User: The target is the corrinoid/iron-sulfur protein large subunit from Bacillota: MYLNNIKLLFIQPCVAESKKIRFKAEFSSDVSNIMPYLNSVVKSGSYNSNMPSFTFKKDSRLINIYANDMTVAKAINETDAYSIMDFVKDLINETYDNKNSIEPNYEMRKKPSAFKIYSYLPKKNCKKCGETTCIAFASKLLTGVKTLNQCDVLEEEQYKEKLKSLNDLLELV

The starting nanobody, numbered sequentially along its chain, is: QLQLVESGGGLVQAGGSMRLSCAASRNIYRFAVGWHRQAPGKQRELVAKIGIYITVYADSVKGRFTISRDNTKNTVYLQMNSLKVEDTAVYYCAARRINSKEEYWGQGTQVTVSS

The two are predicted to dock like this:
């Protein structure tokens, strides 16, 4: 079996959502070589060949896979953490077992920066979304604390194309 | 122990459609489940396999067959469209738990495609 075990190392409260947790867990083996294959099968993921790392979302949880460990944000509780660890183990092992049927993808899908998100926002700083500036709103979009529908200005016809671009960029988060 | 029971086979005209079902005796959440077929005088071949995250099809059935699963009913389906005489075979359901060597097989169901 390619990945035999995942060991929970620690749990911490999430900064943005105090009722949720983040955690780190250690792999029993180096999984770097499977990441290009994960990049092919998890279409929404973000591969970084330099780390290496593979990052994706599952049911609002942000999952970061590194060579020898993983981190997860926005898990519900410790029971959910173990469920996510089992999911990651199964995903990695299933991908390995089927690697001969998978074309690896080495292209890096970059996460957008807060500044990249900001470049598509109206920049009115109107505060209607509850943030003091649109750059603050952009940062909160990346962490999932805010959603695009909380900016009423984006619904105007002149922002139709920018809204589409924002939706595309945020699928990567 | 896992038991698999296939159903839905029978006689169908070429160009027609048929749906096979594979009912499992217990939860298949962490299983890869596949359909294999064996025509007379030929070796058994994989038709389609559905894992937890990965689905695989044989080249000869891509675009015509669709595998799906309903974990709440412990059942896997094979929707077969645009059937050809060459699809005539006994179809077997097989399941393997992820991270295990043990395979479980059904008894098979006959699919016959007439011209």
């Amino acid at each position: 079996m390619y990945l035999n075990n995942i060991k929970l190392l620690f749990i911490q409260p999430c900064v943005a959502e105090s009722k949720k947790i983040r955690f780190k867990a250690e792999f029993s083996s180096d999984v770097s070589n499977i990441m290009p294959y994960l990049n092919s099968v998890v279409k929404s993921g973000s591969y970084n060949s330099n780390m290496p790392s593979f990052t994706f979302k599952k049911d609002s949880r942000l999952i970061n896979i590194y060579a020898n460990d993983m981190t997860v944000a926005k898990a519900i509780n410790e029971t959910d953490a173990y469920s996510i660890m089992d999911f990651v183990k199964d995903l990695i092992n299933e991908t390995y077992d089927n690697k001969n049927s998978i074309e690896p993808n080495y292209e890096m899908r970059k996460k957008p920066s807060a500044f990249k998100i900001y470049s598509y926002l109206p920049k009115k700083n109107c505060k209607k979304c509850g943030e003091t500036t649109c750059i603050a709103f952009a940062s909160k979009l990346l962490t999932g604390v805010k959603t695009l529908n909380q900016c009423d200005v984006l619904e105007e016809e002149q922002y139709k194309e920018k809204l589409k671009s924002l939706n595309d960029l945020l699928e990567l988060v | 122990q896992l038991q698999l029971v296939e159903s839905g086979g029978g006689l169908v005209q070429a160009g027609g459609s048929m749906r096979l079902s594979c009912a499992a005796s217990r939860n298949i959440y962490r299983f890869a489940v596949g359909w294999h077929r064996q025509a007379p005088g030929k070796q058994r071949e994989l038709v389609a396999k559905i894992g937890i995250y990965i689905t695989v099809y044989a080249d000869s059935v891509k675009g015509r067959f669709t595998i799906s699963r309903d974990n709440t009913k412990n059942t896997v389906y094979l929707q077969m469209n645009s059937l050809k005489v060459e699809d005539t075979a006994v179809y077997y359901c097989a399941a393997r738990r992820i991270n295990s060597k043990e395979e479980y097989w059904g008894q098979g169901t006959q699919v016959t495609v007439s011209s």

Reply: All structures and effects on binding described here are computed predictions, not laboratory measurements.

User: With the starting nanobody as the reference, is I52N+Y53R, in its CDR2, worse at binding?

Reply: The reference has no reliable pose, so what its residues touch is unknown. Yes, this design is predicted to be worse. Its placement is also uncertain, so contacts cannot explain the result.

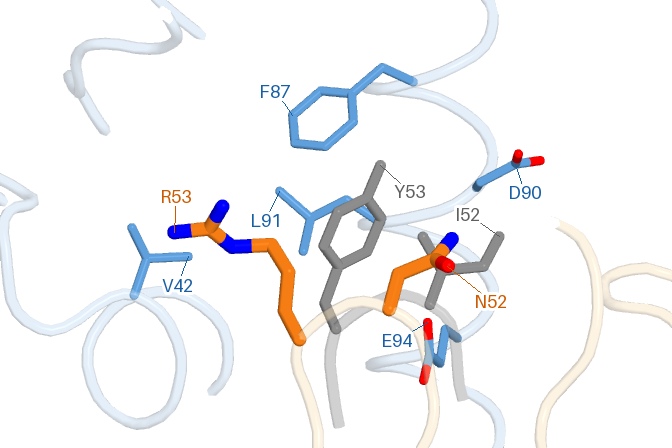
Binder changes I52N+Y53R, with old side chains gray, new ones orange, and target residues including F87, D90 and E94 blue. Only one of the repeated predictions is pictured each time, with dashes for its possible hydrogen bonds; the text goes by what most predictions agree on, which may be fewer bonds.

User: Does N99W, in CDR3, make a better or a worse binder?

Reply: A worse binder, by prediction. A bulky indole replaces a small amide, and no dependable pose emerges.

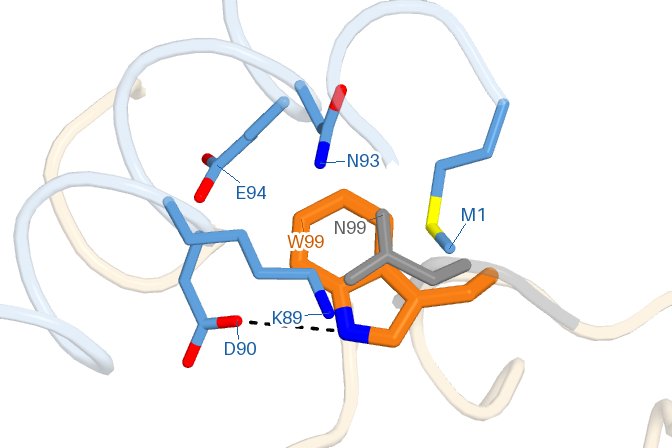
N99W with target M1, D90 and N93.

User: Classify R30A+Y53R, spanning CDR1 and CDR2, as affinity-enhancing, affinity-reducing or neutral.

Reply: Affinity-reducing, as modelled. The pair moves a positive charge from one loop to the other, and the binding mode stays unresolved.

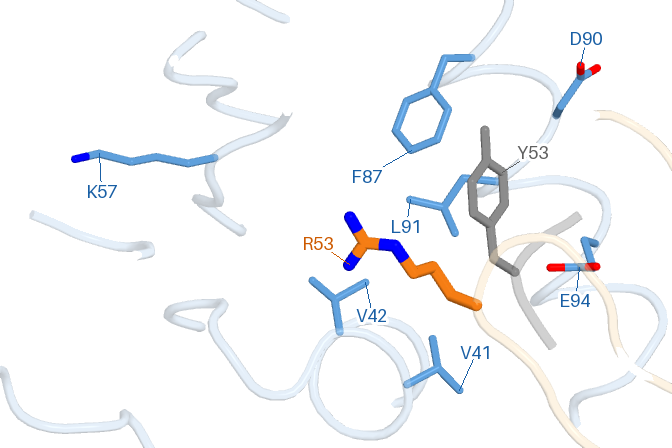
Y53R with target K57, F87, D90 and E94.

User: Is the interaction likely to be reinforced by I54L+N99H, in CDR2 and CDR3?

Reply: No, it is predicted to be undermined. Neither the rearranged branch at 54 nor the imidazole at 99 can be singled out, and the pose remains doubtful.

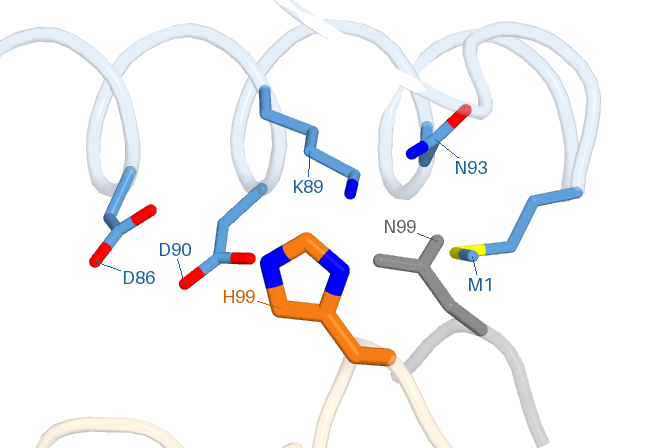
N99H with target M1, D90 and N93.

User: Describe how the design with Y53R alone binds compared with the reference.

Reply: It is expected to bind more weakly. There are no trustworthy contacts, but this isolated change suggests that a flexible, charged side chain suits position 53 less than a ring does.

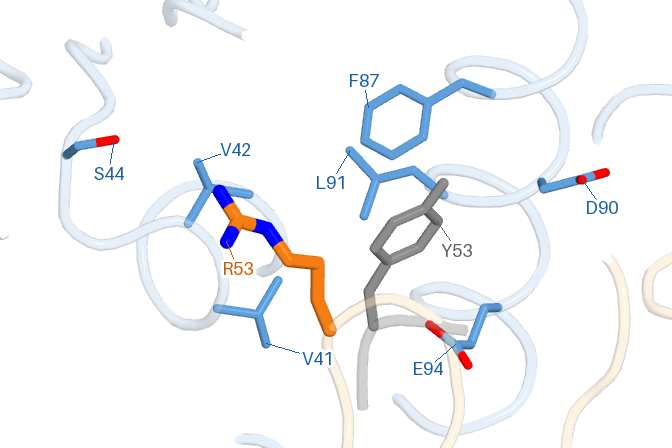
Y53R with target V41, F87, L91 and E94.

User: Could G51L+Y53K, both in CDR2, boost binding?

Reply: No, it reduces predicted binding, again without a settled pose. Lysine resembles arginine at 53, but the added bulk at 51 could also be responsible.

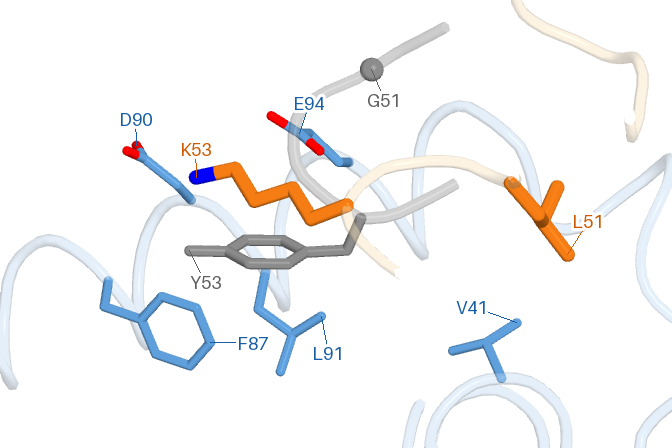
G51L+Y53K with target F87, D90 and E94.

User: Is I54G worse at binding than the reference?

Reply: Yes, it is computed to be worse. Glycine removes a hydrophobic side chain and loosens the backbone, though the placement is too uncertain to say whether either matters.

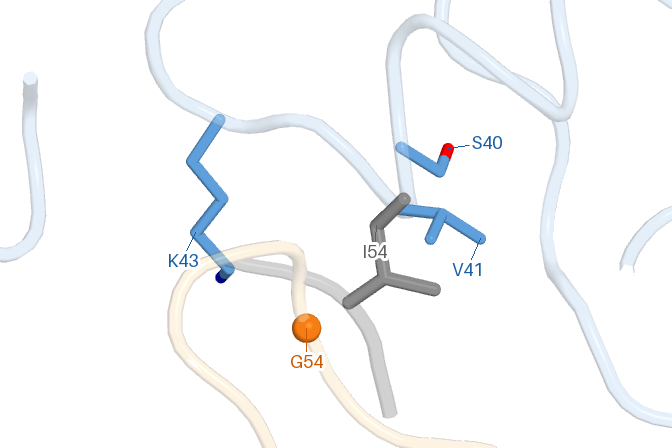
I54G with target S40, V41 and K43, the old binder overlaid on the new pose.

User: Does I54F make the binder better or worse?

Reply: Worse, in the prediction. Phenylalanine stays hydrophobic but is larger and flatter. Shape may matter here, although no reliable contacts support that inference.

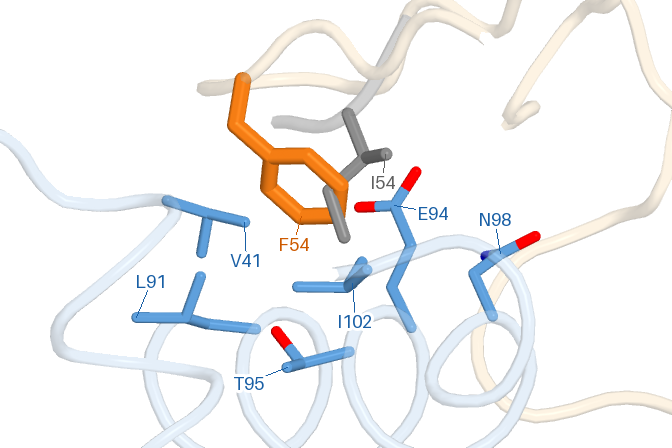
I54F with target V41, E94, T95 and N98.

User: How would you classify the effect of Y53F on affinity?

Reply: Strongly affinity-enhancing, as predicted, and this design becomes the reference. The nanobody now has a well-defined pose. Its F53 rests against target F87, D90, L91 and E94, and its backbone hydrogen-bonds to E94. Only a hydroxyl is removed, so the helical patch around F87 and L91 probably prefers a nonpolar ring. Burying a polar group without a partner is costly, which would also fit the arginine and lysine results.

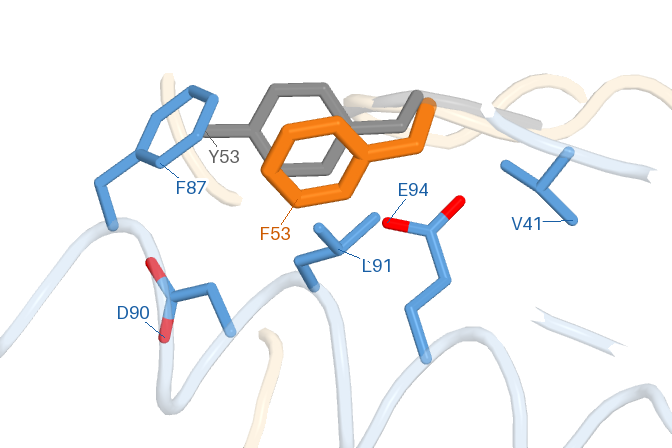
Y53F with target F87, D90, L91 and E94.

User: In this reference, binder G51 grazes target E94, while binder N99 lies against M1 and N93 and hydrogen-bonds to D90 and N93. Is G51L+N99S likely to reinforce the interaction?

Reply: No, it is predicted to undermine it severely, and the pose becomes uncertain again. Serine may be too short for asparagine's bonds, or leucine may crowd CDR2. The pair does not separate these possibilities.

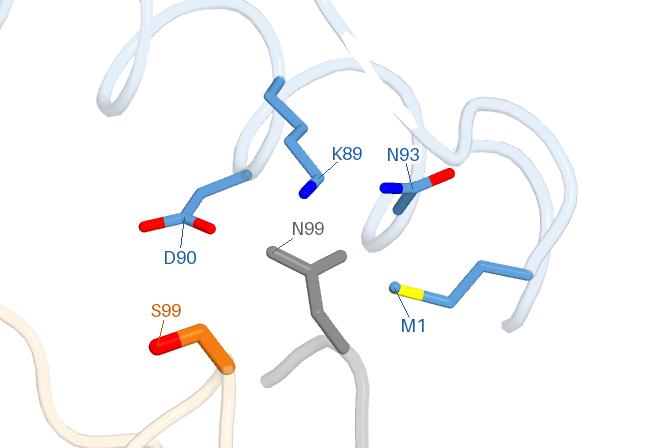
N99S with target M1, D90 and N93.

User: Binder I54 nestles among target V41, E94, T95 and N98, with a backbone hydrogen bond to E94. How does I54Y bind compared with the reference?

Reply: Far more weakly, as modelled, with no dependable placement. The site may be too tight for a ring. That fits the earlier setback with phenylalanine, while glycine may leave it unfilled.

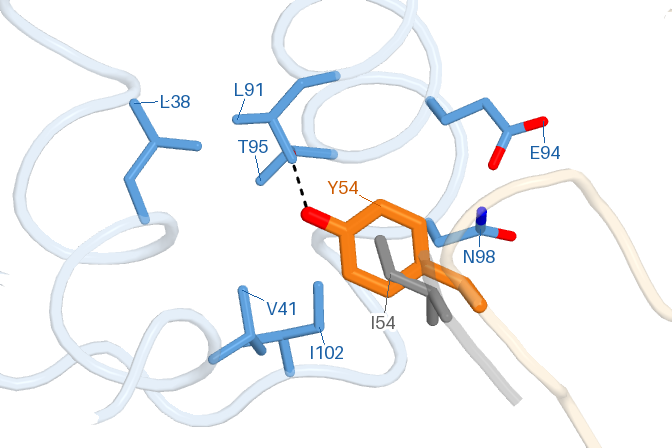
I54Y with target V41, E94, T95 and N98.

User: Binder R30 forms a salt bridge with target D90, and V56 in CDR2 touches target S101. Could R30K+V56I boost binding?

Reply: Yes, it boosts predicted binding, and both changes join the reference. K30 keeps the salt bridge, and I56 reaches target N98 as well as S101, while binder I54 loses its N98 contact. Isoleucine's extra carbon may improve packing, but neither change can take the credit alone.

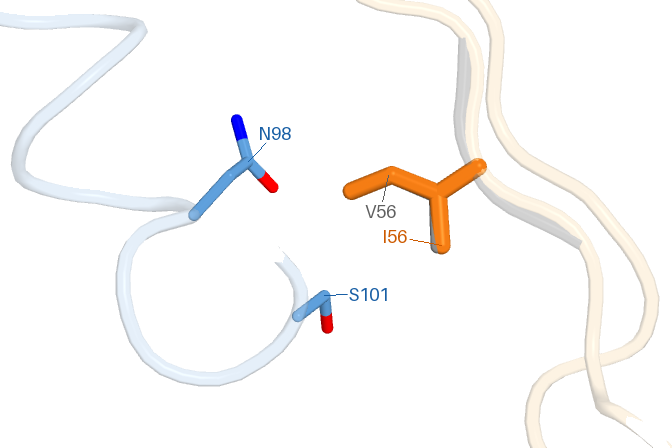
V56I with target N98 and S101, the old binder overlaid on the new pose.

User: Binder K49, in CDR2, hydrogen-bonds to target N98. Is K49L worse than the reference?

Reply: Yes, it is predicted to be far worse. L49 only brushes N98. Elsewhere, binder I56 gains contact with target I102, and binder I52 loses contact with D90. Leucine's side chain cannot donate a hydrogen bond, so losing lysine's charged amine is the likely cause.

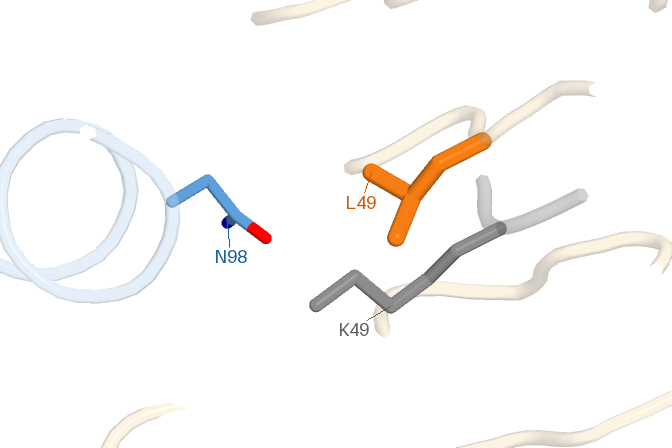
K49L with target N98.

User: Binder I52 leans on target D90 and bonds to E94 through its backbone, while binder N99 still engages M1, D90 and N93. Does I52H+N99V give a better or a worse binder?

Reply: A far worse binder, by prediction. H52 keeps only the backbone bond, and V99 makes no consistent contact. Target N98 now meets binder I54 instead of I56, and binder I98 loses its packing against E94. Losing the hydrogen bonds at 99 plausibly hurts, though histidine may contribute.

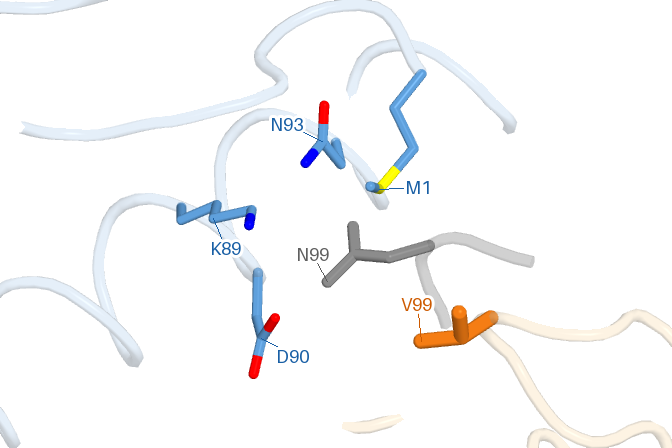
N99V with target M1, D90 and N93.

User: Binder N99 touches target M1 and N93 and hydrogen-bonds to D90 and N93. Is N99Y affinity-enhancing, affinity-reducing or neutral?

Reply: Affinity-enhancing, as computed, so it joins the reference. Y99 keeps the same partners and hydrogen bonds, while binder I52 and I98 lose packing against target D90 and E94, respectively. These contacts do not explain the gain. Tyrosine may combine hydrogen bonding with a broader surface, but a ring is no guarantee: tryptophan, and histidine paired with I54L, fare worse in the starting nanobody.

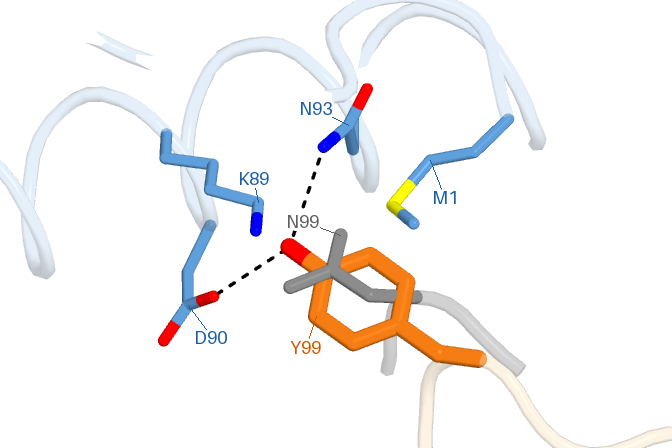
N99Y with target M1, D90 and N93.

User: Binder I52 now has just its backbone bond to target E94, and I98 in CDR3 skims target D90. Is I52L+I98L likely to reinforce the interaction?

Reply: No, it is expected to undermine it, so the reference stands. L52 keeps the bond and adds packing against D90, L98 only grazes E94, and binder Y99 loses its hydrogen bond to N93. The altered branching may shift CDR3, but the two changes cannot be disentangled.

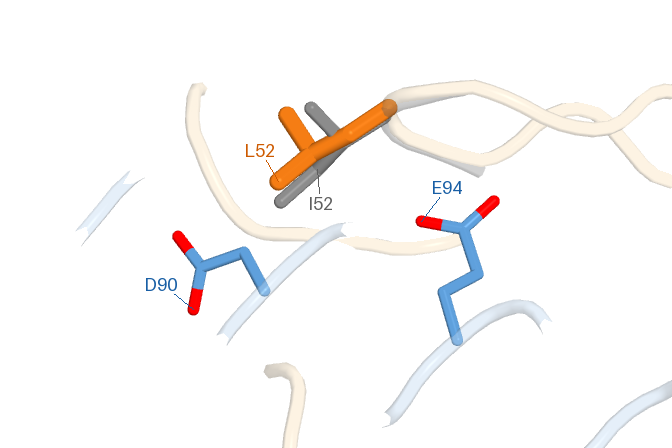
I52L with target D90 and E94.

User: Which design is best overall, and what does this target want from a binder?

Reply: The best carries R30K+Y53F+V56I+N99Y. It has a confidently modelled interface and is predicted to bind far better than the start: QLQLVESGGGLVQAGGSMRLSCAASRNIYKFAVGWHRQAPGKQRELVAKIGIFITIYADSVKGRFTISRDNTKNTVYLQMNSLKVEDTAVYYCAARRIYSKEEYWGQGTQVTVSS

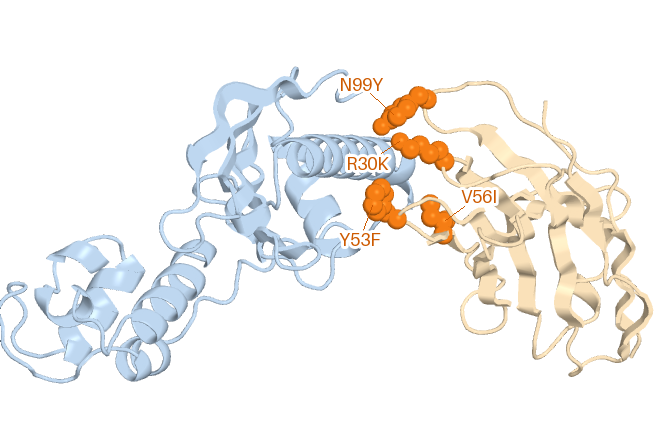
The final complex, with the target pale blue, the binder pale orange and side chains that differ from the start as orange spheres.

The predictions favor a CDR2 that lies along the target's helical surface, with the backbones of binder I52, F53 and I54 all hydrogen-bonded to target E94. The clearest preference is for a nonpolar ring at 53, against target F87 and L91. Isoleucine suits 54, against V41, T95 and, in the final design, N98 again. It also fits at 56, against N98 and S101.

Around that core, the predictions favor polar partners. Binder K30 forms salt bridges with target D86 and D90, K49 hydrogen-bonds to target N98, and Y99 touches target M1 while bonding to D90 and N93. K30 and I56 are supported only as a pair.

They disfavor a hydroxyl or positive charge at 53, glycine or aromatic rings at 54, and leucine at 49. Replacing G51, I52 or I98, or putting serine or valine at 99, also looks unfavorable, though that evidence comes only from combined changes.